The starting design is a 91-residue helical minibinder that rests two of its helices against a DRBM domain-containing protein from Peniophora sp. CBMAI 1063.

Target sequence: MSSEYQEGIDYIMLLNNNLGRTRQLQGFQWQLTQNGPPNAPVHHAIALLNGQVIGHSEGKSRNAAKRRAAFFALVHLRHL

Starting design: SEERRERRRRAAAAVREALRRFREGGGLMEAVMAALVAMPARPSVRELREFIRLLRRMLRMKLTPMERRYARFWLRELERRLAEAEAEAAQ

Predicted complex (target, then binder):
Amino acid sequence: MSSEYQEGIDYIMLLNNNLGRTRQLQGFQWQLTQNGPPNAPVHHAIALLNGQVIGHSEGKSRNAAKRRAAFFALVHLRHL
Amino acid sequence: SEERRERRRRAAAAVREALRRFREGGGLMEAVMAALVAMPARPSVRELREFIRLLRRMLRMKLTPMERRYARFWLRELERRLAEAEAEAAQ
């Protein structure tokens, strides 16, 4: 069993599927921000469910940040 | 420079604010996230050490499984960045 982040897993899809099965998609949203210079940006992805932060990470791209934030959200929702 | 001093003040303030929010019963992820978002993209050795001390303090407390994984991930990541920053300073 891996409790660690794995690069090949589509955590964004897994999170969406979980939220759909539990009928929580209506209350879910991404908040995306970025800082740093344009040639080396740092992206932040924040997963919010009913206004509560359930996952967050940063990454070298928007999707990298979202993938790791989704991993933490799945841990929060007790699916990992 | 003035920009460097301002960045240092923001980083120190962010770490202090994260601890305050956590002590007041705020969530660990919200506190750490706020500090990370407020930090400069390339923090100094001093800023990294301060943040690592914060994470180590939080990890000695009773945490949920999600909080513990999140804090341990960022501790590992910041320790990696600290090692890189220290190596660059030694050149």
């Amino acid at each position: 069993m891996s409790s660690e982040y794995q690069e090949g897993i589509d955590y964004i899809m897994l999170l969406n599927n979980n939220l759909g099965r539990t009928r929580q998609l209506q209350g879910f949203q991404w908040q995306l921000t970025q800082n740093g210079p344009p040639n080396a940006p740092v992206h932040h992805a924040i997963a919010l469910l009913n206004g509560q932060v359930i996952g967050h990470s940063e990454g070298k791209s928007r999707n990298a940040a979202k993938r790791r934030a989704a991993f933490f959200a799945l841990v929060h929702l007790r699916h990992l | 420079s003035e920009e460097r001093r301002e960045r240092r003040r923001r980083a120190a303030a962010a770490v202090r604010e994260a601890l305050r929010r956590f002590r007041e019963g705020g969530g660990l992820m919200e506190a750490v996230m706020a500090a990370l978002v407020a930090m400069p993209a390339r923090p100094s050795v001093r800023e990294l050490r301060e943040f690592i001390r914060l994470l180590r303090r939080m990890l000695r407390m009773k945490l949920t499984p999600m909080e513990r994984r999140y804090a341990r991930f960022w501790l590992r990541e910041l320790e990696r960045r600290l090692a890189e920053a220290e190596a660059e300073a030694a050149q």

On the binder's second helix, Met29, Glu30, Met33 and Val37 lie against the target's β-strands. Its fourth helix sets Met66, Arg69, Tyr70 and Phe73 against a target helix, while Tyr70, Trp74 and Arg81 also reach the strands, the last through a salt bridge with the target's Glu58. All structures and outcomes here are computed, and none has been measured. Each trial makes one substitution in the baseline, meaning the best design so far.

Trial 1. Leu36, on the binder's second helix, only grazes the target's His44, His56 and Glu58. What happens on changing Leu36 to Arg?

Result: The variant ranks far worse, with no reliable placement on the target. Arginine could in principle pair with Glu58, but this baseline does not accommodate it, and leucine's faint contacts do not explain why.

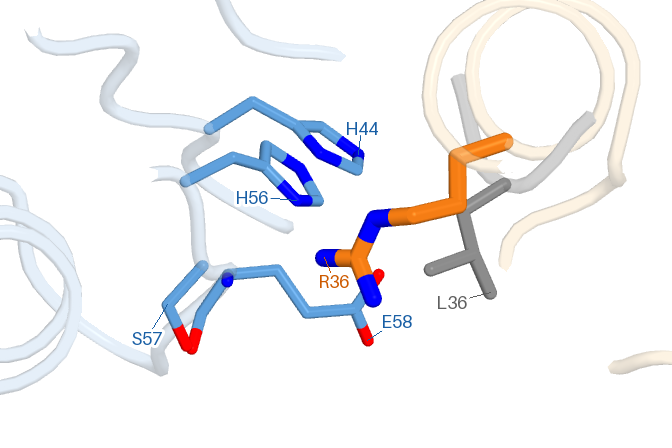
Leu36 to Arg, overlaid on the baseline pose near target His44, His56 and Glu58, with the old side chain gray, the new one orange and target residues blue. The close-ups each come from a single predicted structure, whose polar contacts are dashed; the text goes by what most predictions agree on, which may be fewer bonds.

Trial 2. The binder's Met33, also on the second helix, lies against target Ile46, Val53 and His56. How does Met33 to Gln fare?

Result: It ranks worse, and its docking is uncertain. Glutamine has roughly methionine's reach, but its polar amide is probably a poor partner for the hydrocarbon side chains of Ile46 and Val53.

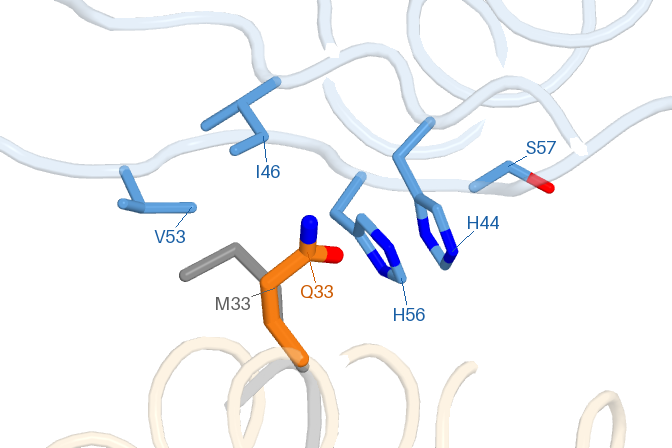
Met33 to Gln, overlaid on the baseline pose near target Ile46, Val53 and His56.

Trial 3. Tyr70, on the binder's fourth helix, hydrogen-bonds to target His56 and presses against both His56 and Phe72. What follows from Tyr70 to Gly?

Result: The design ranks worse and has no dependable pose. Glycine removes a side chain that links a target strand to the target helix, and its flexibility may also loosen the binder's own helix.

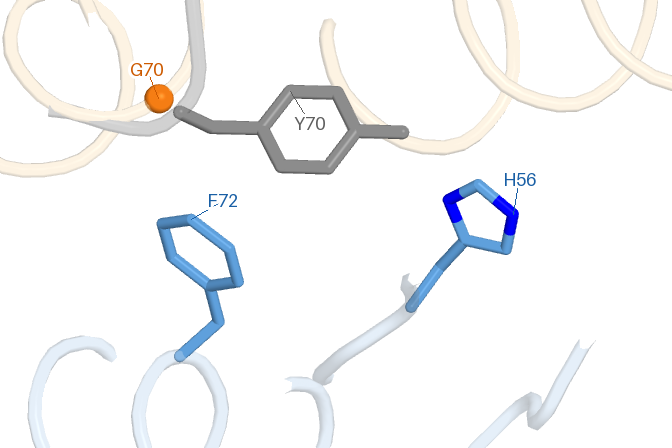
Tyr70 to Gly, overlaid on the baseline pose near target His56 and Phe72.

Trial 4. The binder's Met33 still covers target Ile46, Val53 and His56. What about Met33 to Asn?

Result: This one ranks far worse, without a trustworthy pose. Asparagine is polar like glutamine, but shorter and less suited to a helix, which may explain the larger drop. Both trials suggest that this patch needs a long nonpolar side chain.

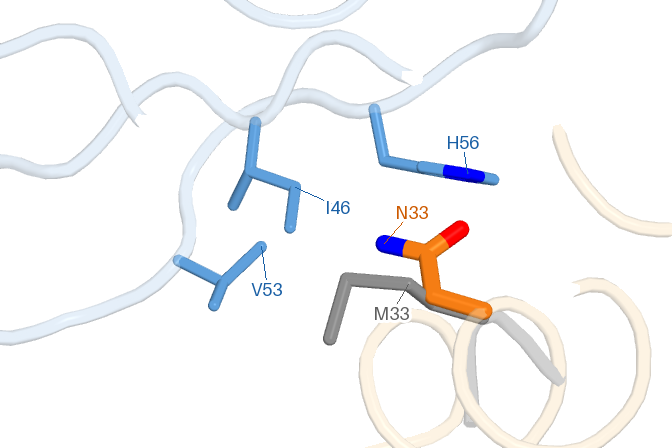
Met33 to Asn, overlaid on the baseline pose near target Ile46, Val53 and His56.

Trial 5. Arg69, on the binder's fourth helix, touches Ser3 near the target's N-terminus and Val75 on the target helix. What does Arg69 to Gln do?

Result: The substitution ranks better and enters the baseline. Gln69 hydrogen-bonds to target Ser2 and the backbone of Ser3, and rests against Ser2 and Phe71. A shorter side chain without positive charge plausibly suits this mix of polar and nonpolar neighbors.

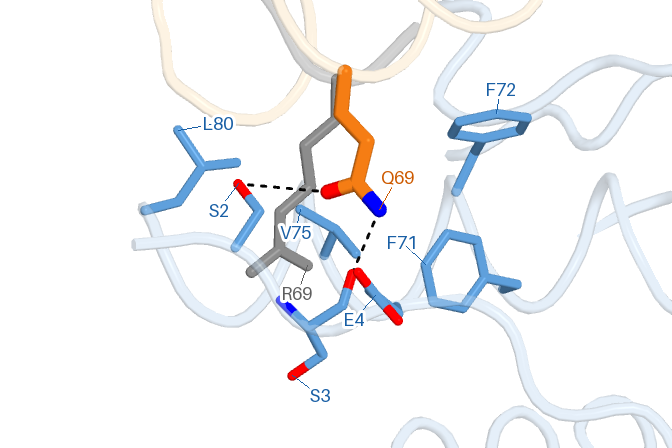
Arg69 to Gln, with target Ser2, Ser3, Phe71 and Val75.

Trial 6. Trp74, on the binder's fourth helix, leans on Glu58 of a target strand. Where does Trp74 to Asn leave the design?

Result: It ranks far worse, with no well-defined position on the target. The broad indole ring probably supplies packing that a small polar group cannot, although one partner residue hardly explains so large a loss.

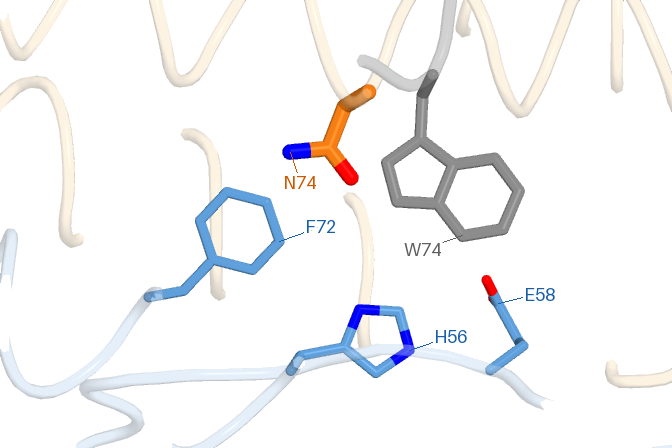
Trp74 to Asn, with target His56, Glu58 and Phe72.

Trial 7. Met29, on the binder's second helix, runs along target strand residues Val53, Ile54, Gly55 and His56. What is the effect of Met29 to Thr?

Result: A credible pose is lost, and the variant ranks far worse. Gly55 has no side chain, leaving a shallow surface that flexible methionine can follow. Short, branched threonine probably cannot match that shape.

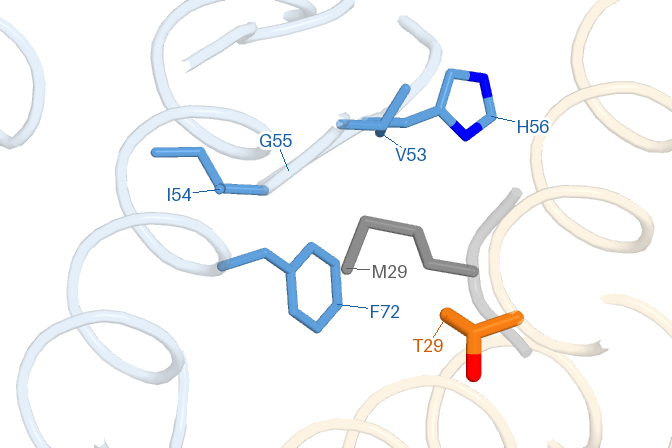
Met29 to Thr, with target Val53, Ile54, Gly55 and His56.

Trial 8. Phe73, on the binder's fourth helix, sits against Arg68 and Phe72 of the target helix. How does Phe73 to His compare?

Result: Histidine ranks far worse, and the complex cannot be modelled reliably. Its ring is smaller and more polar, so it likely makes a poorer partner for Phe72 and the long side chain of Arg68.

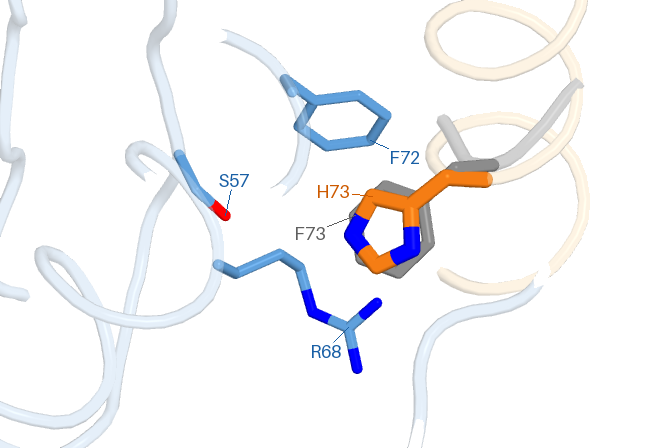
Phe73 to His, with target Arg68 and Phe72.

Trial 9. The binder's Gln69 hydrogen-bonds to target Ser2 and the Ser3 backbone, and touches Phe71. What comes of Gln69 to Lys?

Result: The variant ranks far worse and finds no convincing pose. Lysine and the original arginine both trail glutamine, suggesting that a long, positive side chain is unfavorable here. Charge may not be the whole story, since the arginine design did dock.

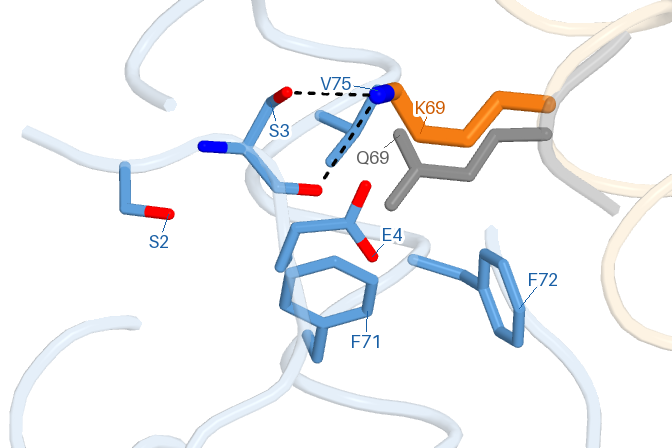
Gln69 to Lys, with target Ser2, Ser3, Phe71 and Val75.

Trial 10. Val37, on the binder's second helix, meets His44 on a target strand. What changes with Val37 to Ile?

Result: The design ranks better, and Ile37 joins Gln69 in the baseline. Isoleucine meets the same His44 and gains no new partner. Its extra carbon may cover the ring more fully, though the contacts alone do not establish that.

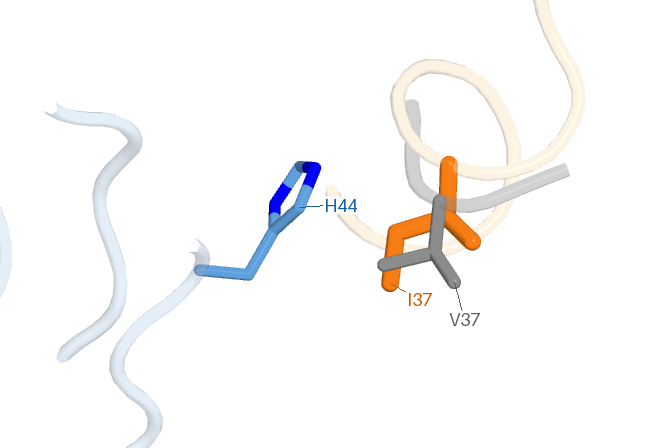
Val37 to Ile, with target His44.

Trial 11. The binder's Trp74 still rests on target Glu58. How does Trp74 to Asp turn out?

Result: It ranks far worse, and its placement is unreliable. Aspartate puts a negative charge near Glu58, but neutral asparagine also fared badly, so loss of the large ring is the likelier common cause.

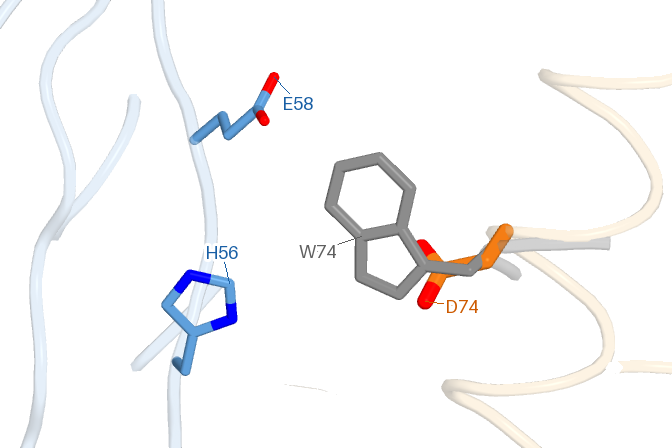
Trp74 to Asp, overlaid on the baseline pose near target His56 and Glu58.

Trial 12. In the baseline carrying Gln69 and Ile37, the binder's Leu36 just brushes target His56 and Glu58. What does Leu36 to Arg do in this setting?

Result: The ranking is about the same, so Leu36 stays. Arg36 forms a salt bridge with target Glu58. The binder's Ala41 also gains contact with target Asn35 and Val42, and its Arg42 hydrogen-bonds to the backbone of target Ala40, while its Tyr70 stops packing against His56. These gains and losses may cancel. The contrast with trial 1 shows that a substitution's predicted effect can depend on the rest of the binder.

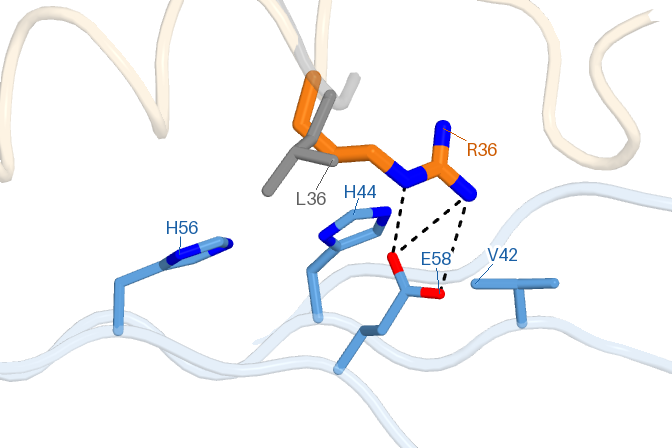
Leu36 to Arg, with target Val42, His44, His56 and Glu58.

Trial 13. The binder's Tyr70 spans target His56 and Phe72, hydrogen-bonding to the former. What happens with Tyr70 to His?

Result: The variant ranks far worse, with no settled pose. Histidine has a ring and can form hydrogen bonds, but probably lacks the reach to serve both partners. The contacts do not explain why it costs more than glycine did against an earlier baseline.

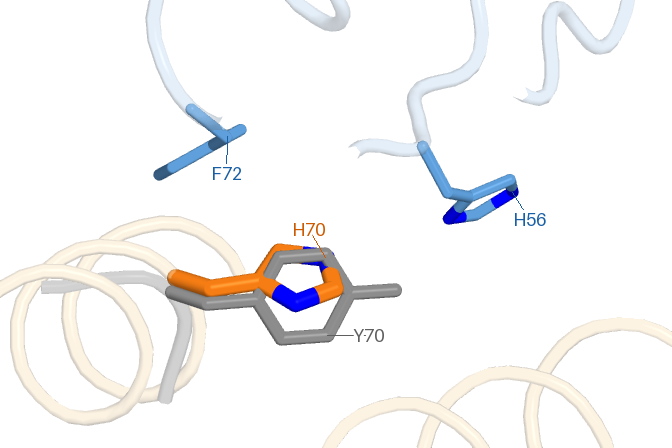
Tyr70 to His, overlaid on the baseline pose near target His56 and Phe72.

Trial 14. The binder's Met29 follows the target strand from Val53 to His56. How does Met29 to Phe fare?

Result: Phenylalanine ranks far worse. It still touches Val53, Ile54 and Gly55 but no longer His56, a small change that does not by itself explain the drop. Taken with threonine, this suggests that the site favors a slender, flexible chain over a branched or rigid one.

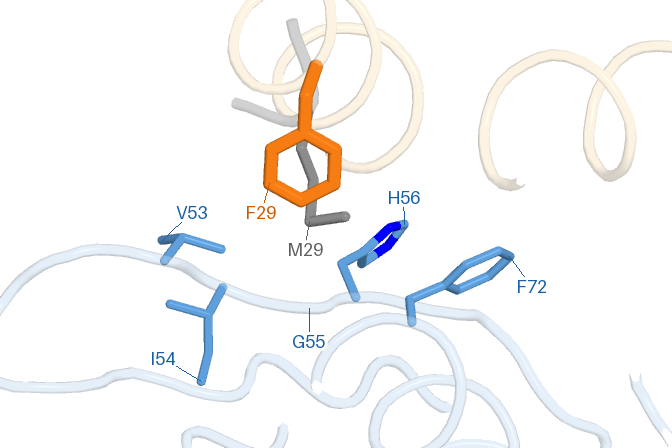
Met29 to Phe, with target Val53, Ile54, Gly55 and His56.

Trial 15. In the current baseline model, the binder's Gln69 lies against target Val75. What is the effect of Gln69 to Glu?

Result: The two rank about equally, and Gln69 is kept. Glu69 makes only glancing contact with target Ser3 and Phe72. Glutamine's particular hydrogen bonds therefore seem dispensable, and moderate length without positive charge may matter more.

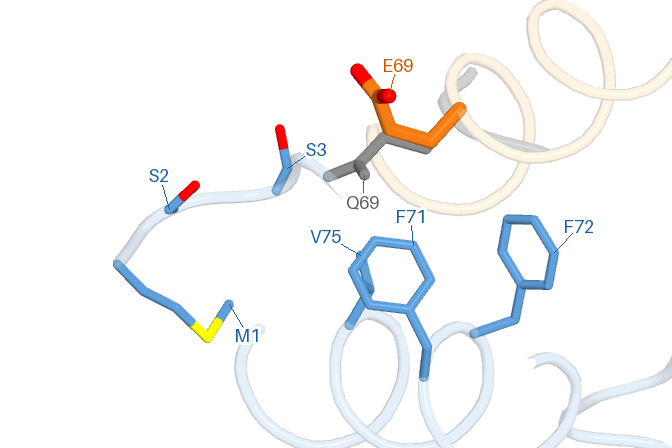
Gln69 to Glu, with target Ser3, Phe72 and Val75.

Trial 16. Met66, on the binder's fourth helix, contacts Val75 and His76 of the target helix. What follows from Met66 to Ser?

Result: Serine ranks better and is carried forward. It keeps both partners, while the binder's Met29 loses its contact with target His56. A small polar residue may sit more comfortably here than methionine, but no added contact accounts for the gain.

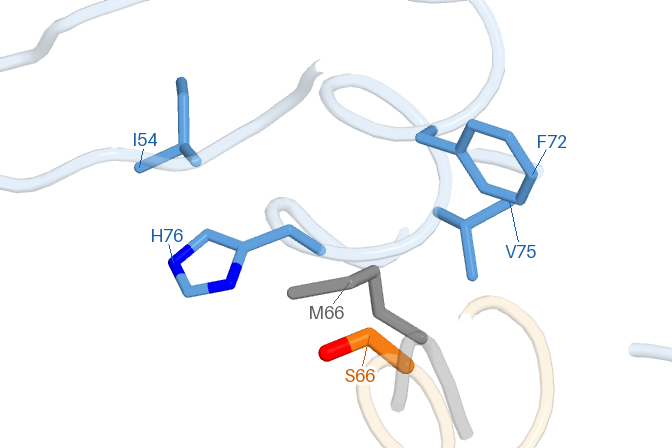
Met66 to Ser, with target Val75 and His76.

The best design overall combines Arg69 to Gln, Val37 to Ile and Met66 to Ser. It ranks far better than the start, and its interface is predicted with confidence.

Final design: SEERRERRRRAAAAVREALRRFREGGGLMEAVMAALIAMPARPSVRELREFIRLLRRMLRMKLTPSERQYARFWLRELERRLAEAEAEAAQ

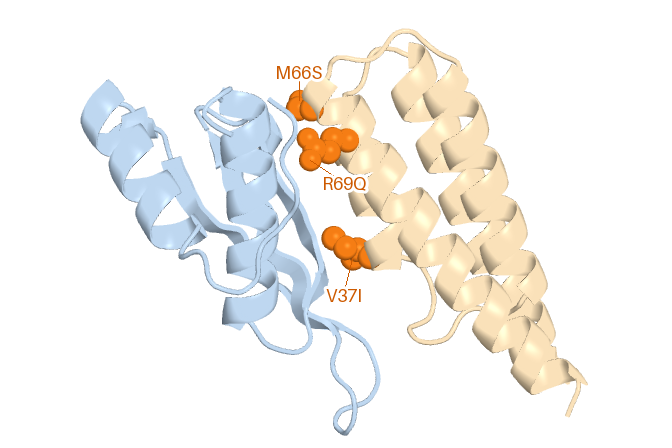
The final complex, with the target pale blue, the binder pale orange and the side chains that differ from the start as orange spheres.

On the target's strands, the predictions favor nonpolar side chains of the right shape from the binder: flexible Met29 along Val53 to Gly55, Met33 over Ile46, Val53 and His56, and Ile37 against His44, with its backbone hydrogen-bonded to Asn35. They also favor three large aromatics on the binder's fourth helix: Tyr70 bridging target His56 and Phe72, Phe73 against Arg68 and Phe72, and Trp74 on Glu58. The binder's Arg81 keeps its salt bridge to Glu58, though its importance is untested.

Near the target's Val75, the predictions favor smaller polar residues, with serine at binder position 66 and glutamine or glutamate at 69. They argue against positive charge at 69, polar amides at 33, threonine or phenylalanine at 29, and shrinking any of the three aromatics, even to histidine at 70 or 73. Arginine at 36 is neutral at best, even when it forms a salt bridge.